Researcher: The target is an omega-class glutathione S-transferase from a gastropod: CELFLLLGSAFPPLKPGVLRLYSMRFCPFAQRTRLVLAHKNIPFETINIHLLKKPDWFLEKNPNGTVPVLELDNKIIYESTATCEWLDDVYTQNRLQPTDPYVKAWDRILLEYFGKV

The starting design is a 65-residue minibinder: QDYEEEFEKLLLELIRKYRKKGKLFLEVLAIITIFDKKFYKYAEKGDEEGMKKTKEMLKIFIKNV

Here is the predicted structure of the unmutated complex.
Amino acid sequence: CELFLLLGSAFPPLKPGVLRLYSMRFCPFAQRTRLVLAHKNIPFETINIHLLKKPDWFLEKNPNGTVPVLELDNKIIYESTATCEWLDDVYTQNRLQPTDPYVKAWDRILLEYFGKV
Amino acid sequence: QDYEEEFEKLLLELIRKYRKKGKLFLEVLAIITIFDKKFYKYAEKGDEEGMKKTKEMLKIFIKNV
């Protein structure tokens, strides 16, 4: 009996209109995205990525090879805060972002200071 | 598993309380990451006492928001 080596970690096809989160267990940054999705009650599917055995197709979606990554049809968003803000802008119910541009700017400044620690 | 689900519910509660109080969205994401890093450190070790302690600290933080 001959075994053909399957392409390990073949890309799971994405159905039209389905929001997909590429994630992993114990990732605090992917948790940010999951919490926004839960807050807004947005349906989504999850694909868990192994950081040590990253598939080549995943690196094509995010060259940094990190999670979270959101995919919807032909749109790909990565960087955890970008995914959160994108979700808040696209699904506007229960808005999380401040509306005042000055307050929003300071919110980003504070986030950068937390990230340096 | 139940520890992780309960902890995630508390993190969601924190986001919602920040929103209710008109506090900053990206700021709460940073705070969540601090708690989550500490919780996951214990979870990876199977350290139930550490996970419980982190959960209790989060409850106190939420109360004082």
């Amino acid at each position: 009996c001959e075994l053909f080596l399957l392409l390990g970690s073949a890309f799971p096809p994405l159905k039209p209109g389905v929001l997909r989160l590429y994630s992993m267990r114990f990732c605090p940054f992917a948790q940010r995205t999951r919490l926004v999705l839960a807050h807004k009650n947005i349906p989504f599917e999850t694909i868990n990525i192994h950081l040590l055995k990253k598939p080549d197709w995943f690196l094509e979606k995010n060259p940094n090879g990190t999670v979270p990554v959101l995919e919807l049809d032909n749109k790909i968003i990565y960087e955890s805060t970008a995914t959160c803000e994108w979700l808040d802008d696209v699904y506007t119910q229960n808005r999380l972002q401040p509306t005042d541009p000055y307050v929003k700017a300071w919110d980003r400044i504070l986030l950068e200071y937390f990230g340096k620690v | 598993q139940d520890y992780e689900e309960e902890f995630e519910k508390l993190l969601l509660e924190l986001i919602r309380k920040y929103r209710k109080k008109g506090k900053l969205f990206l700021e709460v994401l940073a705070i969540i990451t601090i708690f989550d890093k500490k919780f996951y450190k214990y979870a990876e070790k199977g350290d139930e006492e550490g996970m419980k302690k982190t959960k209790e600290m989060l409850k106190i933080f939420i109360k004082n928001v």

Where does it sit?

Modeller: Across a mostly helical surface. Binder helix 1 runs past the target's Q31, L35 and H39. Helix 2 stretches from the target's C84, D107 and L111 to its R25–P28 segment. All structures and binding changes here are computed predictions, not observations. Each mutant is compared with the reference, the best design so far.

Researcher: Y40 in binder helix 2 lies against target F26, C27 and P28. What does Y40F do?

Modeller: The modelled interface improves, and this mutant becomes the reference. F40 keeps the same neighbours. The hydroxyl had no hydrogen bond to the target, so a plain ring probably suits this nonpolar patch better.

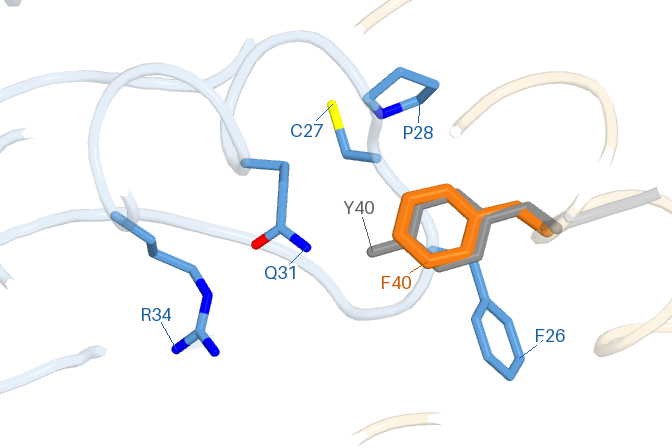
Y40F beside target F26, C27 and P28, with the old side chain gray, the new one orange and target residues blue. Dashes in these pictures mark polar contacts in a single prediction; some don't hold up in repeat predictions, and the text doesn't count them.

Researcher: A30, also in helix 2, touches target F114. What about A30Q?

Modeller: It is predicted to weaken binding sharply. Q30 hydrogen-bonds to target R32 and reaches L111 and F114, while binder E27 loses F114. There may be too little room for a longer side chain.

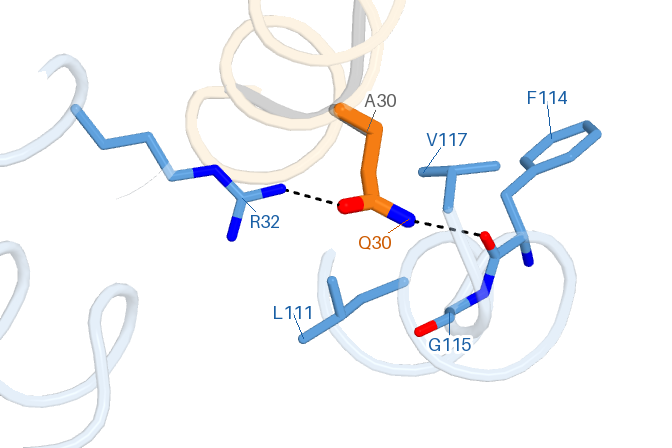
A30Q with target R32, L111 and F114.

Researcher: Binder E4 forms a salt bridge with target R25 and touches F26, L11 meets target L35, and E44 meets target F26. Suppose we combine E4D, L11W and E44I.

Modeller: The modelled interface deteriorates badly. W11 still meets L35, but neither D4 nor I44 holds a steady contact. The shorter acid probably cannot reach R25, though the damage can't be assigned to one mutation.

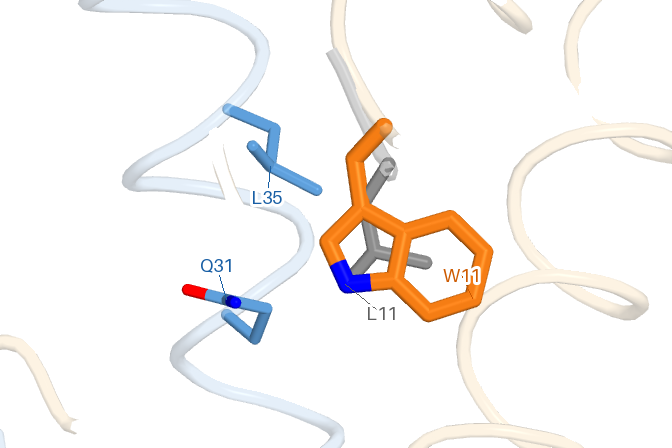
L11W with target Q31 and L35.

Researcher: Binder L26 sits among target T81, E85, D107, R108 and L111, its backbone hydrogen-bonded to D107. How does L26Y fare?

Modeller: Predicted binding is much weaker. Y26 keeps those contacts and adds a hydrogen bond to E85, but binder E27 and L29 lose backbone hydrogen bonds to target D107 and R32. In this design, tyrosine may unsettle the start of helix 2.

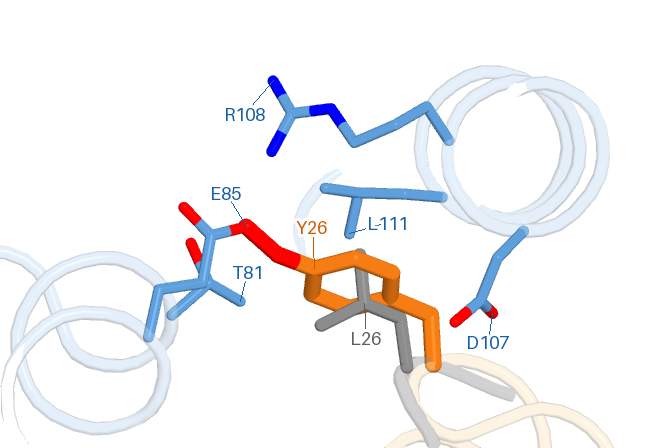
L26Y among target T81, E85, D107, R108 and L111.

Researcher: L24, in the binder's loop, rests against target D107. And L24S?

Modeller: The modelled interface deteriorates greatly. Serine hydrogen-bonds to D107, but binder F25 loses its backbone bond to that residue, and binder L26 leaves target T81 and E85. The cost seems to lie in how these neighbours settle.

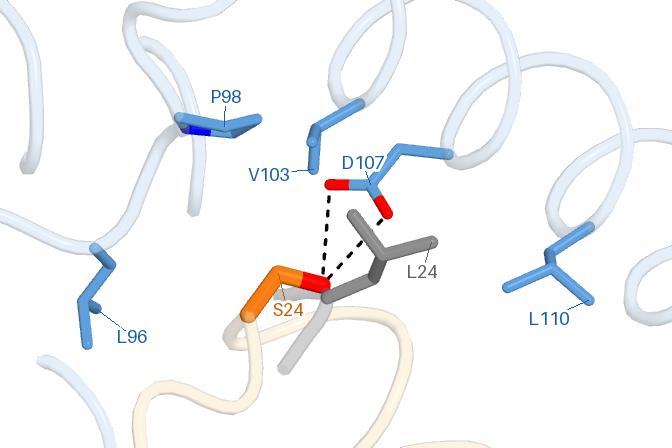
L24S near target V103, D107 and L110.

Researcher: Take L11Y, L24V and L29M together. The old leucines contact target L35, D107, and R32 with C84, respectively.

Modeller: Predicted binding is essentially unchanged, so the reference stays. Y11 and V24 keep their partners. M29 retains R32 but loses C84 and the backbone bond to R32. Meanwhile binder L12 gains target L35 and I15 gains H39, which may compensate.

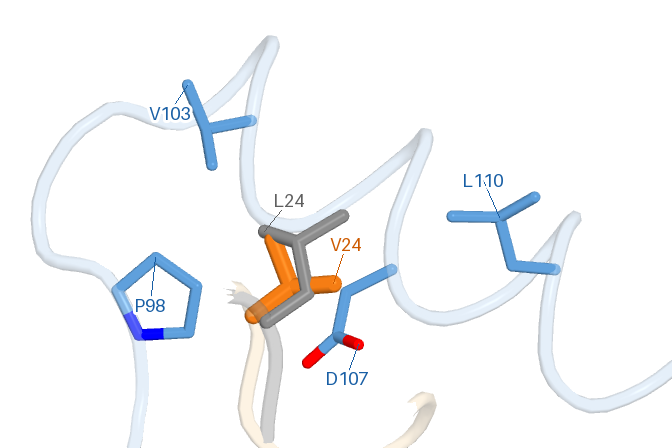
L24V near target V103, D107 and L110.

Researcher: Binder R19 touches target N94 and L96 and hydrogen-bonds to the R95 backbone. L26 lies between target E85 and L111, and I32 touches target L35. What happens with R19A, L26F and I32Q?

Modeller: The combination is predicted to strengthen binding and becomes the reference. A19 keeps only L96, and F26 holds the leucine's contacts except R108. Q32 stays against L35 and adds hydrogen bonds to target R32 and the P28 backbone. Binder I15 also gains target L96, and L24 gains V103. An amide plausibly suits position 32, where polar and nonpolar groups meet, but the credit belongs to the set.

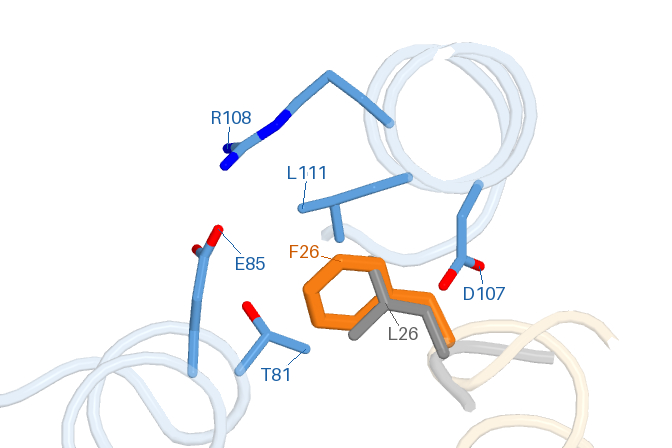
L26F among target T81, E85, D107, R108 and L111.

Researcher: From there, consider L24S, F26Y and Q32I. Binder L24 touches target V103 and D107, binder F26 sits by E85 and L111, and Q32 bonds to P28 and R32.

Modeller: The modelled interface deteriorates. S24 hydrogen-bonds to D107 and Y26 to E85, while I32 keeps only L35. The new bonds may not make up for those lost at position 32, though this mutant alone can't show that.

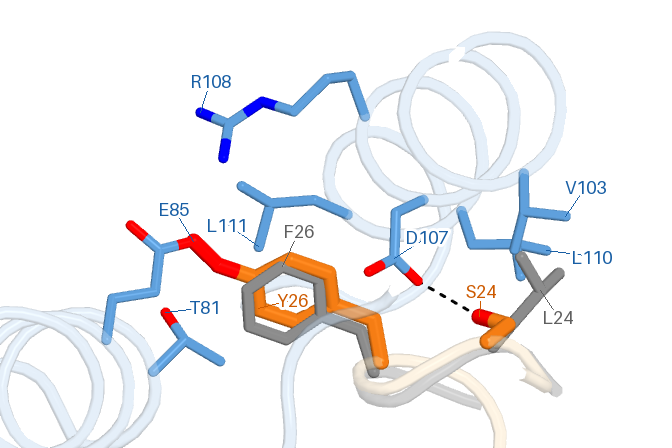
F26Y and L24S with target E85, V103, D107 and L111.

Researcher: What about L24S alone, replacing the leucine that meets target V103 and D107?

Modeller: This time predicted binding holds about level, and the reference stays. Serine gives up V103 and hydrogen-bonds to D107, and its neighbours keep their contacts. Perhaps the current reference holds helix 2 more securely, so the same mutation costs less.

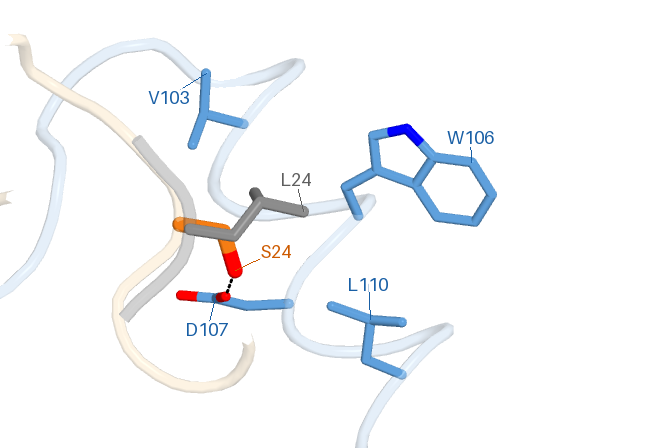
L24S near target V103, W106, D107 and L110.

Researcher: Binder K23 only grazes target P98, D36 lies against P28 and Q31, and E44 touches target F26. What do K23R, D36R and E44F give?

Modeller: A large deterioration of the modelled interface. R23 remains peripheral, and R36 adds a hydrogen bond to Q31. F44 finds no steady partner, binder A43 loses target F26, and the bridge from E4 to R25 disappears. Removing acids and adding positive charge may be unfavorable near the target's arginines.

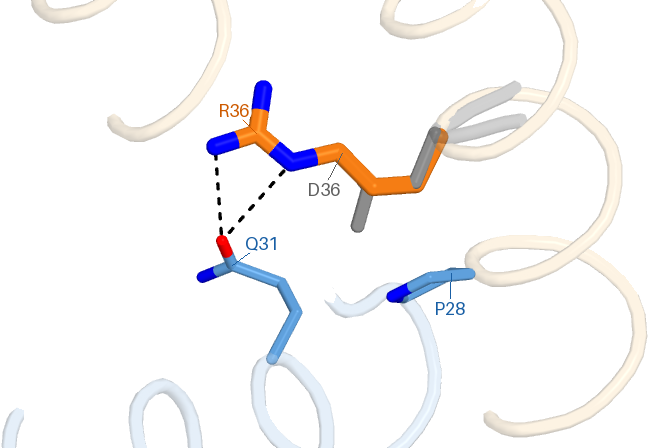
D36R with target P28 and Q31.

Researcher: In the reference, binder E8 pairs with target R34, I15 contacts L35 and L96, and Q32 bonds to P28 and R32. How about E8T, I15V and Q32I?

Modeller: They are predicted to weaken binding severely. T8 trades the salt bridge for a hydrogen bond to Q31, V15 keeps both leucines, and I32 loses the glutamine's hydrogen bonds. Binder A43 and E44 also leave target F26. The lost polar links may contribute, as may valine's smaller size.

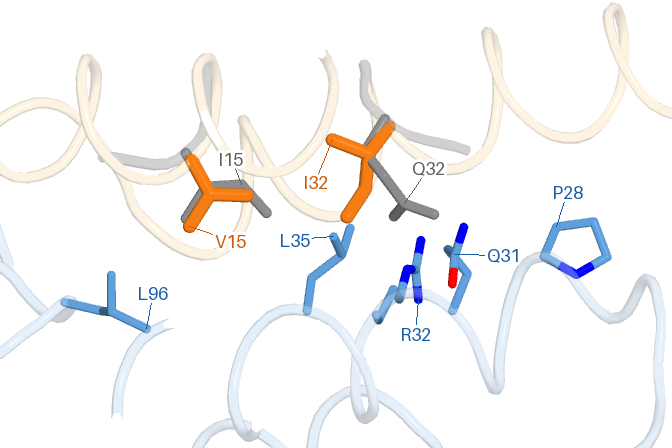
Q32I and I15V with target P28, R32, L35 and L96.

Researcher: Binder F26 touches target T81, E85, D107 and L111. What does F26Y do by itself?

Modeller: The modelled interface is about as good, and the reference stays. Y26 keeps everything and hydrogen-bonds to E85, which may just repay the cost of taking its hydroxyl out of water. Unlike in the earlier L26Y mutant, the neighbouring backbone contacts don't change, so tyrosine's effect seems to depend on the surrounding design.

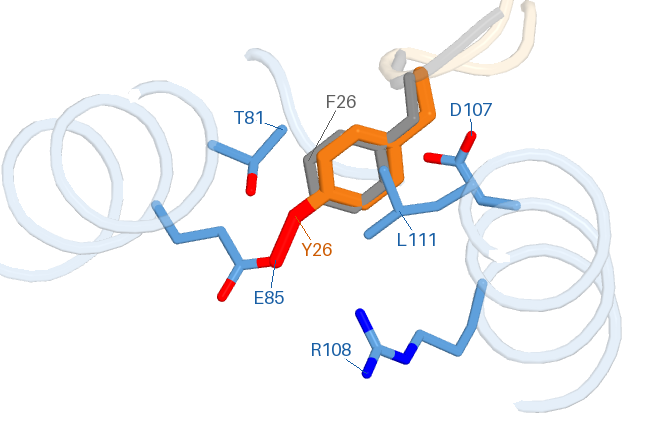
F26Y among target T81, E85, D107, R108 and L111.

Researcher: Now E4Q, F25Y and A30L. Binder E4 pairs with target R25, F25 nestles against C84, L96 and Q97, and A30 now just brushes R32.

Modeller: Predicted binding weakens a great deal. Neutral Q4 loses the salt bridge, Y25 keeps its contacts with no new bond for its hydroxyl, and L30 reaches target L110 and F114. Lost charge, an unpaired hydroxyl and crowding at position 30 are all possible causes.

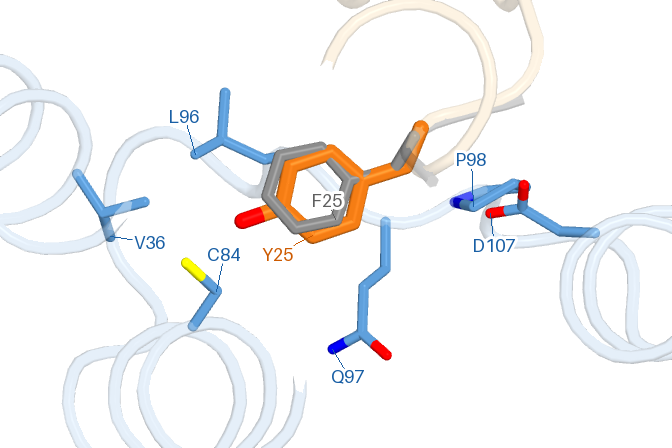
F25Y with target C84, L96, Q97 and D107.

Researcher: What if we revert with F26L, Q32I and F40Y? Binder F26 lies by target E85 and L111, Q32 bonds to P28 and R32, and F40 covers target F26, C27 and P28.

Modeller: The modelled interface deteriorates. L26 regains R108, but I32 lacks the hydrogen bonds and Y40 touches only target F26. This fits the earlier preference for F40, and suggests that R19A, which remains, doesn't carry the gains alone.

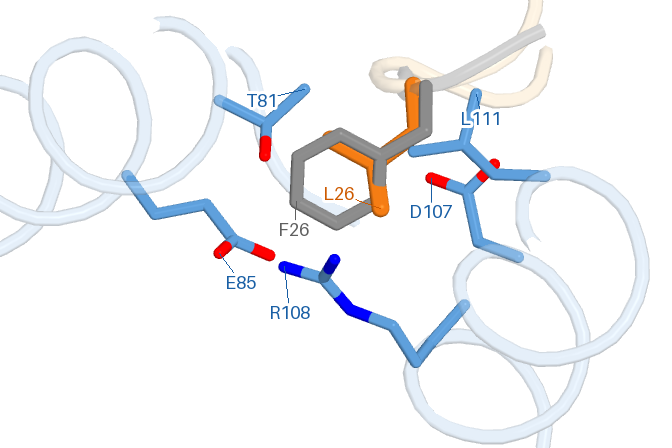
F26L among target T81, E85, D107, R108 and L111.

Researcher: And E8T, L24S and F26Y? The old residues meet target R34, V103 with D107, and the patch around E85, respectively.

Modeller: Predicted binding hardly moves, so the reference stays. T8 loses the salt bridge and only skims Q31 and L35, while S24 and Y26 bond to D107 and E85. The R34 bridge therefore looks dispensable here. L24S and F26Y fared worse when accompanied by Q32I, which points to the glutamine as important.

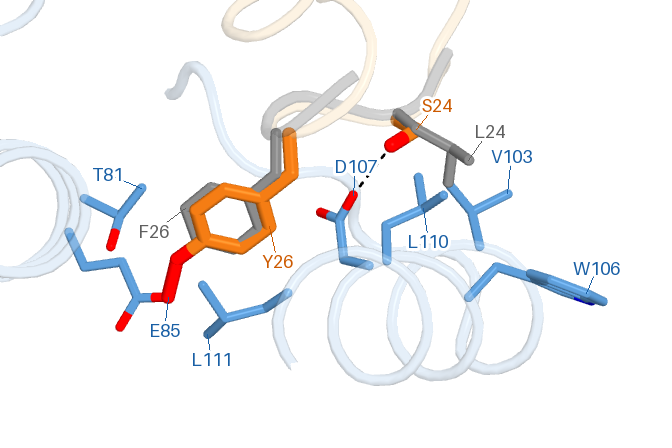
F26Y and L24S with target E85, V103, D107 and L111.

Researcher: Binder E8 pairs with target R34, R16 lies against H39 and hydrogen-bonds to it, and E27 touches L110. What comes of E8D, R16Y and E27P?

Modeller: The modelled interface deteriorates markedly. D8 keeps the salt bridge and adds a bond to Q31. Y16 touches H39 without the hydrogen bond, P27 meets L110 and F114, and binder I15 loses target L96. The missing bond could matter, or proline could distort the backbone beside D107.

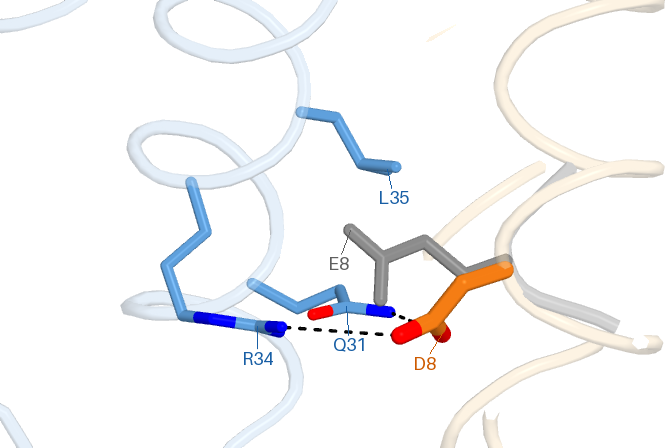
E8D with target Q31, R34 and L35.

Researcher: What about E27D, at that same contact with target L110?

Modeller: It is predicted to weaken binding. D27 still touches L110, so the contacts don't explain the result. Aspartate's poorer helix propensity is one possibility.

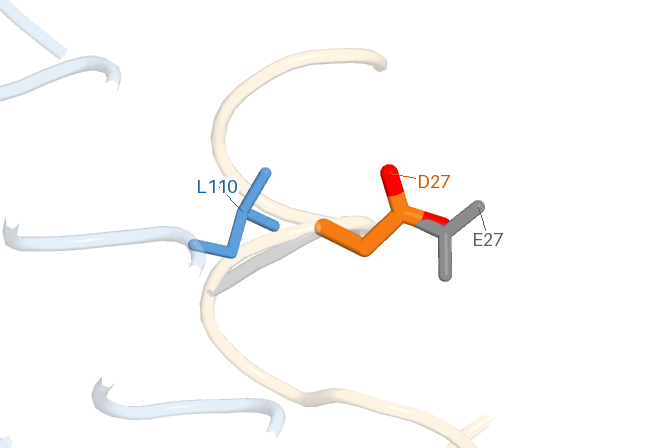
E27D with target L110.

Researcher: Which design comes out best overall?

Modeller: The reference carrying R19A, L26F, I32Q and Y40F. Its modelled interface is confident and greatly improved over the start: QDYEEEFEKLLLELIRKYAKKGKLFFEVLAIQTIFDKKFFKYAEKGDEEGMKKTKEMLKIFIKNV

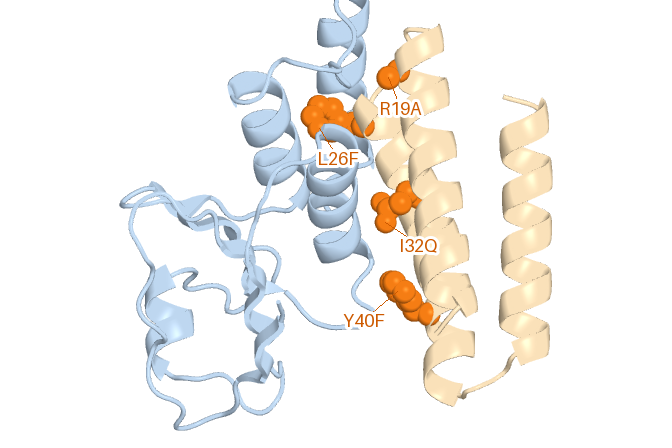
The final complex, with the target pale blue, the binder pale orange and side chains that differ from the start as orange spheres.

Researcher: So what does this target want from a binder?

Modeller: The predictions favor a hydrophobic helix 2 with well-placed polar groups. Binder F25 sits against target C84 and L96, and an aromatic ring at 26 against T81, E85 and L111, both with backbone bonds to D107. L29 meets target R32 and C84. Position 40 prefers phenylalanine over target F26–P28. Glutamine appears best at 32, bonding to target R32 and the P28 backbone, since every return to isoleucine fared worse, though always alongside other mutations.

On helix 1, nonpolar residues at 11, 12 and 15 cover target L35. The predictions also favor keeping E4 for target R25, R16 for H39, and the acids at 36 and 44, although these were changed only in combinations. Positions 8 and 24 can tolerate small polar residues in the final design.

They disfavor enlarging A30 or shortening E27. An added hydrogen bond is no guarantee of stronger predicted binding, especially when neighbouring residues lose their hold on the target.